# Mutating a nanobody against a cupin domain-containing protein

The target was a cupin domain-containing protein from Verrucomicrobiota.

Target sequence: MNTLLSPTEPGHLSLLAPVATTTHGIVSRAVITTPALRLTLFHFAVGQELSEHTSKARAIVQILTGGCRFTVNGTAHELRAGDLLAMPPRAPHSVFATEAFSMLLTQITEPAATETAAPAATAAPSAR

Starting nanobody, numbered sequentially along the chain: EVQVVESGGGLVQPGGSLRLSCAASGFTSGGSIYRIGWYRQAPGNQHERVAIIFSDNAAYYPDSVKGRFTISRDNAKNTGYLQMNSLKSEDTAVYYCATRVKYGPSRSKLYWGQGTQVTVSS

Backbone model:
């Protein structure tokens, strides 16, 4: 699996550099992948969508170009270039490309939750 | 199973108007219409989205029809409408309605109609 940046070496890239835009479908490219972090660059052709689903990761969406209708927990957000949307883990969400657009998706895998009552001698391991 | 039927197509002169209807029925498993869209295809061309409307009445149009076409919906009748004004010969196409029906969180399906012909000819 090739990523655009190394997870272990310094690097940079332009997220706004011109790229071939498909007239059909959704293109995704992995930017960085580590056990705790995944950055993915998406390009949506107009009218493309991701149906409502959930993810265990905490997610941040940054719109780079164009615009979309991004729905989280049943609430629609009209997003355009420069907008940022934060999603807590497991929030149902969907995306519809109201125009051709691109976004950077940042997904963070958080440590397994520990009991919130009095401190325990040992934190519970990750749920599985 | 949900069925979608378009109606209202026909022959019209340039500058004329037509109103298309998109009736959805067959909601035996529950569900509600989340989104209604109108698409068109002329011979030799790809499908083009010409209007889309969400359950909150937010509507979107490409520049090719903006200001001439208006999408609306009647949620009580599970029916969408496309008012097409100032028609041009390049609007000649088969028009299709697609409805996305939501059955629950992360559960939806898209249903297409069979199409209705619109011909704009002098």
């Amino acid at each position: 699996m090739n990523t655009l940046l190394s997870p272990t070496e310094p690097g940079h890239l332009s997220l706004l550099a011109p790229v071939a835009t498909t007239t059909h479908g959704i293109v995704s490219r992995a930017v960085i992948t580590t056990p705790a972090l995944r950055l993915t660059l998406f390009h949506f052709a107009v009218g493309q969508e991701l149906s409502e689903h959930t993810s265990k990761a905490r997610a941040i969406v940054q719109i780079l170009t164009g615009g979309c209708r991004f729905t989280v927990n049943g609430t629609a957000h009209e997003l355009r270039a420069g907008d940022l949307l934060a999603m807590p883990p497991r929030a149902p969400h969907s995306v519809f490309a109201t125009e051709a657009f691109s976004m950077l998706l940042t997904q963070i895998t958080e440590p397994a939750a520990t009991e919130t009552a009095a401190p325990a001698a040992t934190a519970a391991p990750s749920a599985r | 199973e949900v069925q979608v039927v378009e109606s209202g197509g026909g022959l019209v002169q340039p500058g004329g108007s037509l109103r298309l209807s998109c009736a959805a029925s067959g909601f035996t498993s529950g569900g509600s219409i989340y989104r209604i869209g109108w698409y068109r295809q002329a011979p030799g061309n790809q499908h083009e989205r010409v209007a889309i409307i969400f359950s909150d009445n937010a509507a979107y149009y490409p520049d090719s029809v903006k200001g001439r076409f208006t999408i609306s919906r009647d949620n009580a009748k599970n029916t969408g409408y496309l008012q097409m004004n100032s028609l041009k010969s390049e609007d000649t196409a088969v028009y299709y309605c697609a409805t996305r029906v939501k059955y629950g969180p992360s559960r939806s399906k898209l249903y297409w109609g069979q199409g209705t012909q619109v011909t704009v000819s002098s």

Nothing was measured in the laboratory; all structures and effects on binding were computed.

## F54→L and G104→A

With F54→L in the binder's CDR2 loop and G104→A in CDR3, predicted binding went down. Neither the start nor this variant could be placed reliably on the target, so contacts could not explain the loss. The start remained the working design.

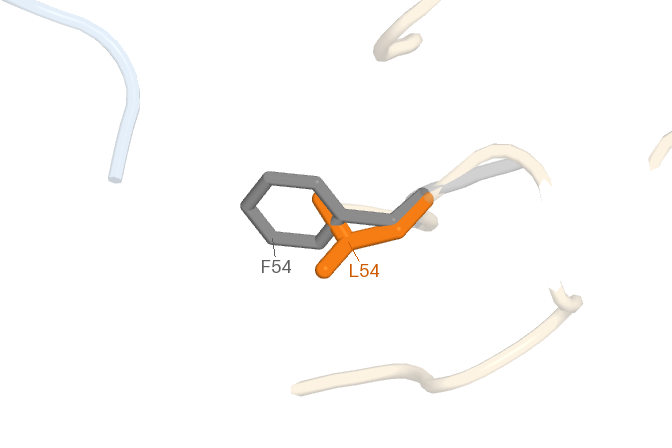
F54→L, with the old binder laid onto the new pose, the old side chain gray and the new one orange; target residues, blue in these close-ups, are here too distant to appear. Dashes in these pictures mark polar contacts in a single prediction; a bond that most other predictions lack is treated as absent in the text.

## S106→E

The S106→E variant was predicted to bind less avidly than the working design, and was set aside. It put a negative charge in place of a small, neutral CDR3 side chain, but with no dependable pose its surroundings were unknown.

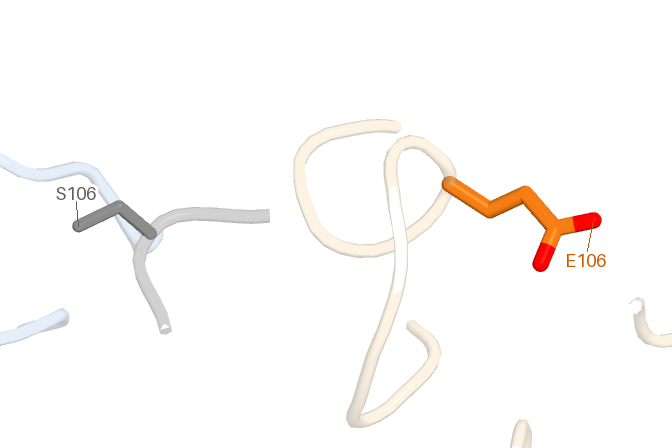
S106→E, with the old binder laid onto the new pose and no target residue near enough to draw.

## F54→R

F54→R rendered the modelled binder less sticky toward the target. An aromatic ring gave way to a flexible, positively charged side chain. The pose stayed uncertain, offering no explanation, and F54 was retained.

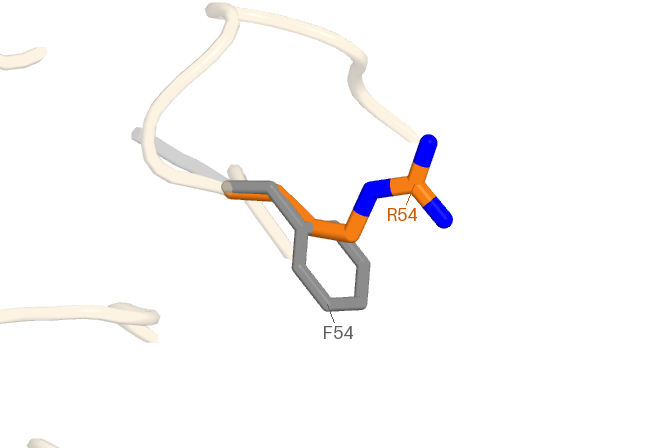
F54→R, with the old binder superposed on the new pose and no target residue in range.

## Y34→M and R35→P

Carrying Y34→M and R35→P in CDR1, the binder formed a weaker predicted interaction than the working design did. Proline restricts the backbone and lacks an amide hydrogen, so it may have disturbed the local fold, but the mutations were not separated and no reliable contacts were available. Both were dropped.

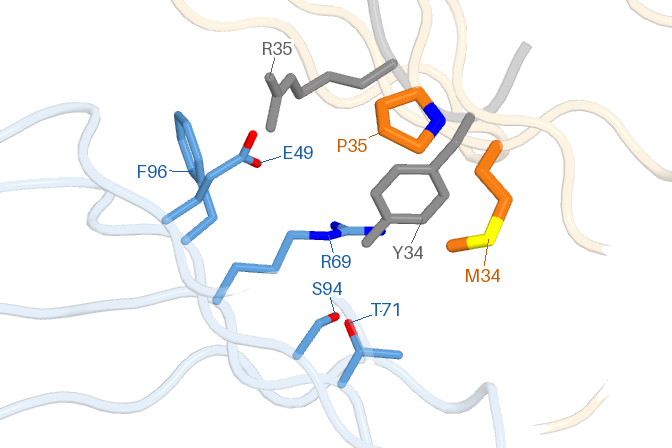
Y34→M and R35→P, with target residues E49, R69, T71, S94 and F96.

## D56→R

With D56→R, computed binding fell. This charge reversal in CDR2 left the binder still without a trustworthy placement, and the working design kept D56.

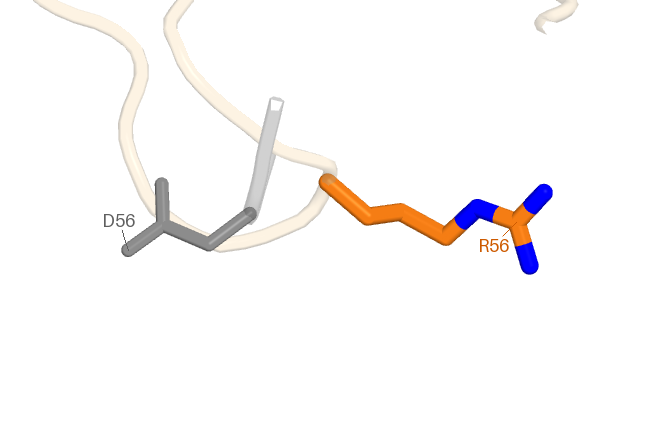
D56→R, with the old binder laid onto the new pose and no target residue close enough to show.

## R35→Y and Y60→H

The variant combining R35→Y and Y60→H was expected to bind about as well as the working design. It removed a charge from CDR1 and put a smaller ring in CDR2, but no convincing pose emerged. Neither mutation was kept.

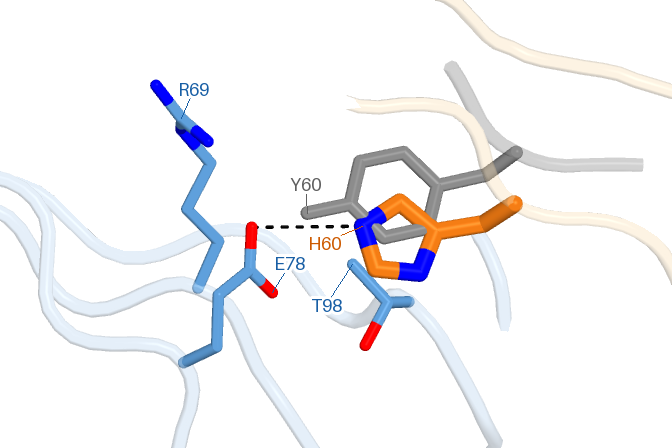
Y60→H, with target residues R69, E78 and T98.

## S106→L

S106→L was predicted to make the binder stickier toward the target. The complex now had a well-defined pose, in which the binder's L106 made a backbone hydrogen bond to target E52 and lay against E52, H53 and T54. Even polar residues offer nonpolar surface, and leucine plausibly covered that of this target loop better than the small serine or charged glutamate could. This variant became the working design.

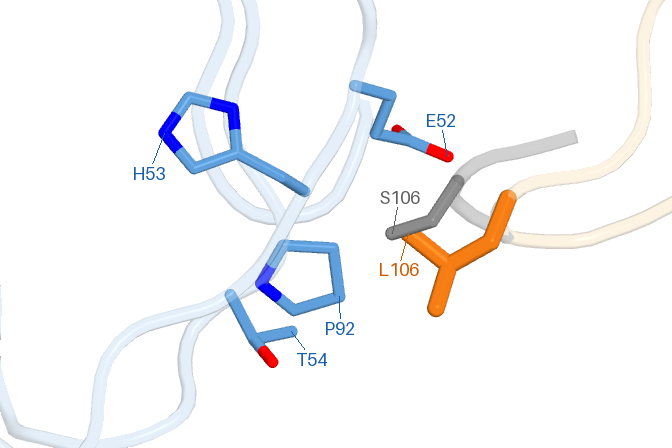
S106→L, with target residues E52, H53, T54 and P92.

## R107→K

Carrying R107→K, the binder formed a modelled interaction that roughly matched that of the working design. Neither side chain at this CDR3 position held a lasting contact with the target, and both were positive, which probably explained the tolerance. The working design was unchanged.

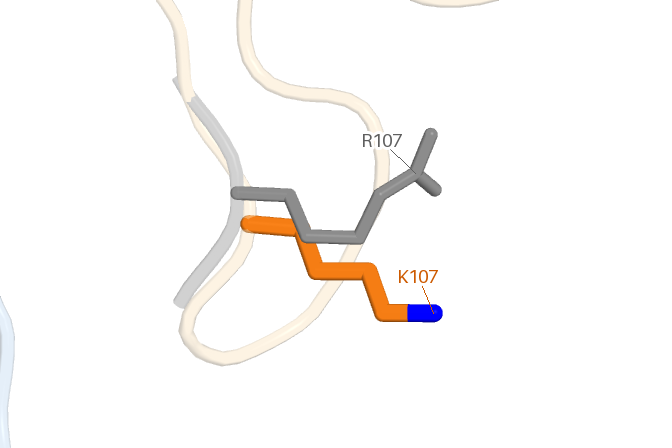
R107→K, with no target residue near enough to draw.

## R35→Y and A58→V

With R35→Y and A58→V, predicted binding stayed about level. The binder's R35 had formed a salt bridge with target E49; tyrosine instead hydrogen-bonded to E49 and rested against it. In CDR2, V58 only grazed target R69 and E78, as alanine had, while the binder's Y60 gained a hydrogen bond to R69. The new contacts may have offset the lost salt bridge. The pair was not adopted.

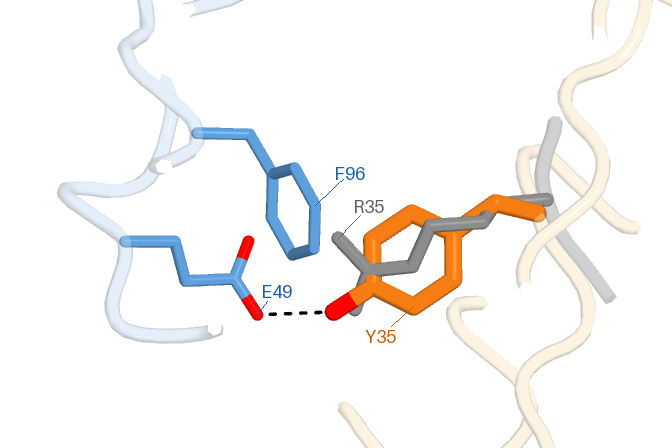
R35→Y, with target residues E49 and F96.

## A58→W

The A58→W variant was expected to bind less avidly than the working design. Alanine had merely brushed target R69 and E78, and with tryptophan the whole pose became uncertain. Since valine had been tolerated alongside R35→Y, the position may have had room for a modest side chain but not an indole ring. A58 stayed.

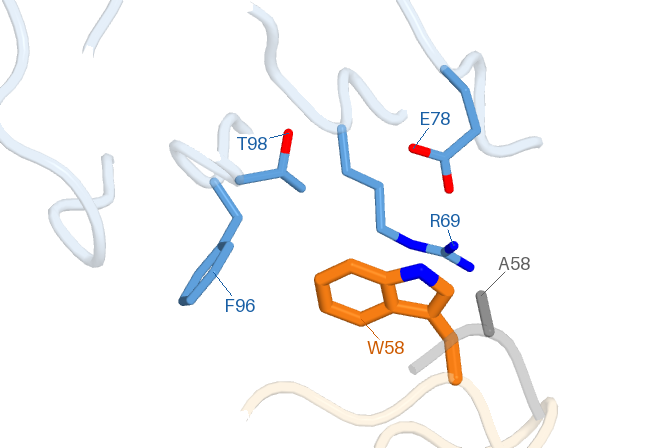
A58→W, with target residues R69, E78, F96 and T98.

## R35→Y and D56→T

Together, R35→Y and D56→T were predicted to render the binder far less sticky. They removed the charges behind two salt bridges, binder R35 to target E49 and binder D56 to target R69, and no reliable pose remained. R35→Y had appeared in two neutral variants, which cast suspicion on the loss of D56, although D56→T was never tried alone. Both were discarded.

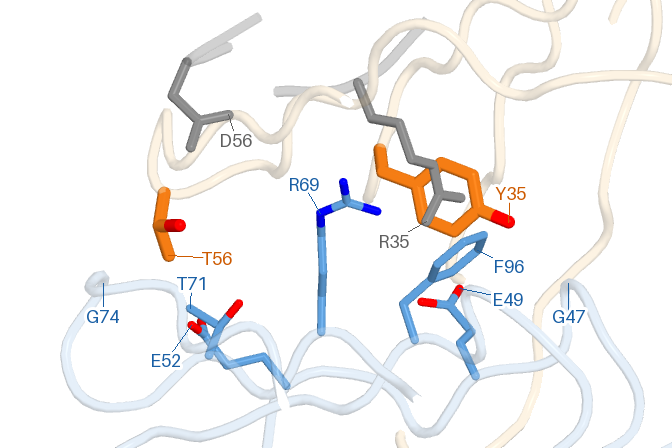
R35→Y and D56→T, with target residues including E49, E52, R69 and F96.

## F54→W and R107→K

Carrying F54→W and R107→K, the binder formed a far stronger predicted interaction than the working design did. Its W54 lay against target R69 and F96, as phenylalanine had, and position 107 still made no persistent contact. Nearby, the binder's Y60 lost a hydrogen bond to target E78 and gained contact with target V46.

Because R107→K alone had changed little, tryptophan was the likelier cause. Its broad ring could offer more surface to the arginine and the aromatic partner, a reading consistent with the poorer showing of the earlier L54 and R54 variants. Both mutations entered the working design.

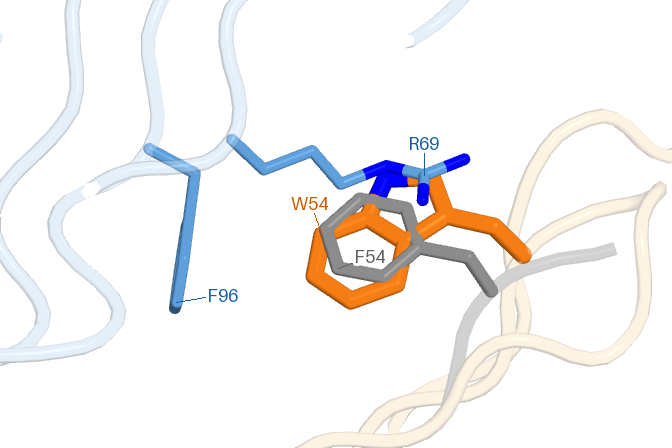
F54→W, with target residues R69 and F96.

## R35→F and L106→F

With R35→F and L106→F, computed binding dropped steeply, and the pose was no longer dependable. Phenylalanine at binder position 35 could offer target E49 neither arginine's salt bridge nor tyrosine's hydrogen bond. At 106, a rigid ring may have fitted target E52, H53 and T54 less well than leucine. Either or both could have caused the loss, and neither was kept.

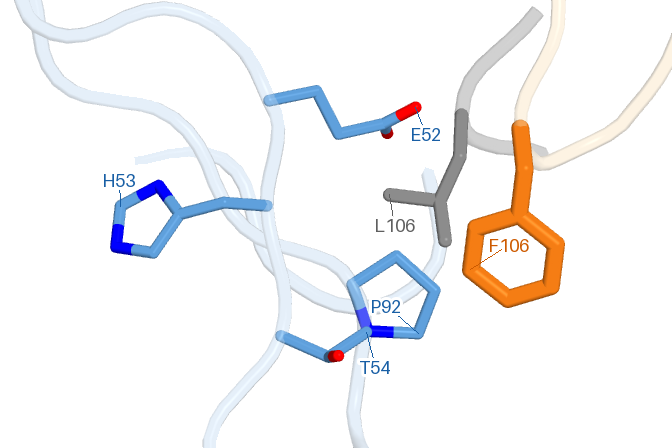
L106→F, with the variant laid onto the earlier design's pose beside target residues E52, H53, T54 and P92.

## L106→S

The L106→S variant was predicted to bind less avidly than the working design. Serine preserved the backbone hydrogen bond to target E52 but gave up the packing against E52, H53 and T54. This suggested that leucine's advantage lay in the surface its side chain covered. L106 was retained.

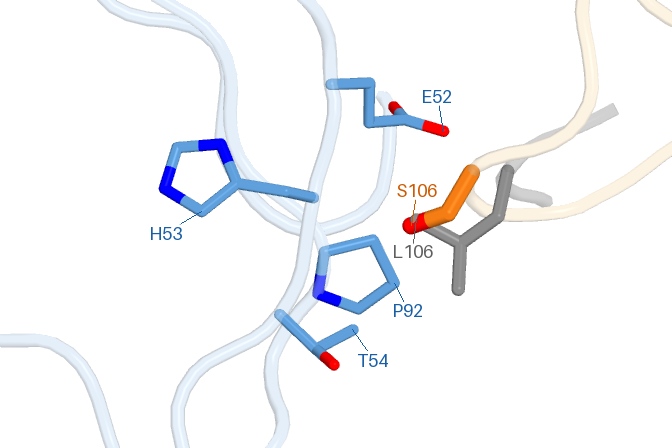
L106→S, with target residues E52, H53, T54 and P92.

## Y60→F

Y60→F was predicted to render the binder stickier toward the target. Tyrosine had rested against target V46, F96 and T98; phenylalanine kept those contacts and also reached G47. The tyrosine no longer hydrogen-bonded to target E78 in the working design, so removing its hydroxyl may have eased burial of the ring. The mutation was carried forward.

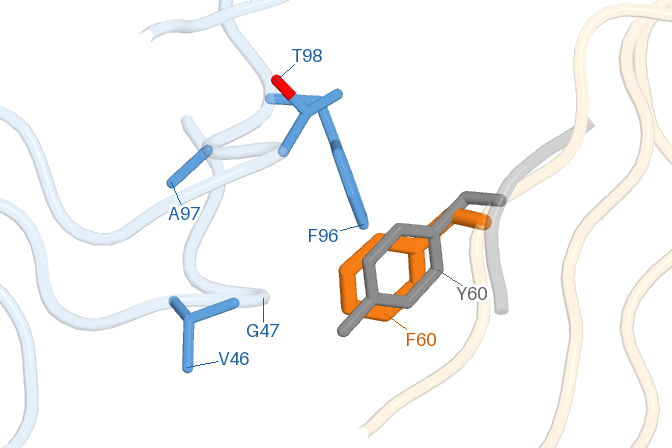
Y60→F, with target residues V46, G47, F96, A97 and T98.

## The resulting design

The best design overall carried F54→W, Y60→F, S106→L and R107→K. Its interface was modelled with confidence, and it was predicted to bind far better than the start.

Final sequence: EVQVVESGGGLVQPGGSLRLSCAASGFTSGGSIYRIGWYRQAPGNQHERVAIIWSDNAAFYPDSVKGRFTISRDNAKNTGYLQMNSLKSEDTAVYYCATRVKYGPLKSKLYWGQGTQVTVSS

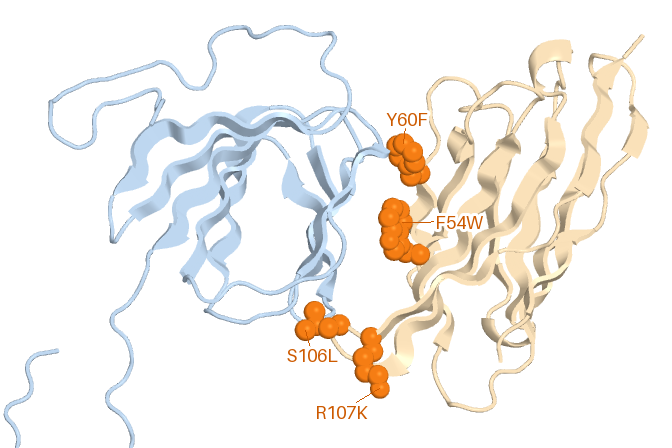
The whole final complex, with the target pale blue, the binder pale orange and the side chains that differ from the start as orange spheres.

## What the target asked of a binder

The predictions favored nonpolar packing around target F96. The binder supplied it through I52, a broad aromatic ring at 54 that also met target R69, and phenylalanine rather than tyrosine at 60, against target V46, G47 and T98. At a second patch, formed by target E52, H53, T54 and P92, they favored a medium-sized aliphatic side chain, leucine, at binder position 106.

Complementary charges completed the modelled interface. Binder R35 and framework R49 paired with target E49, binder D56 with target R69, and binder K102 with target E52. R49 also touched target F96 and hydrogen-bonded to the backbone of G47. R49, I52 and K102 were never varied, so their importance rested on the structure alone.

The predictions disfavored arginine at 54 or 56, tryptophan at 58, and serine or glutamate at 106. The largest losses came from paired mutations that altered two contacts at once: R35 together with either D56 or L106.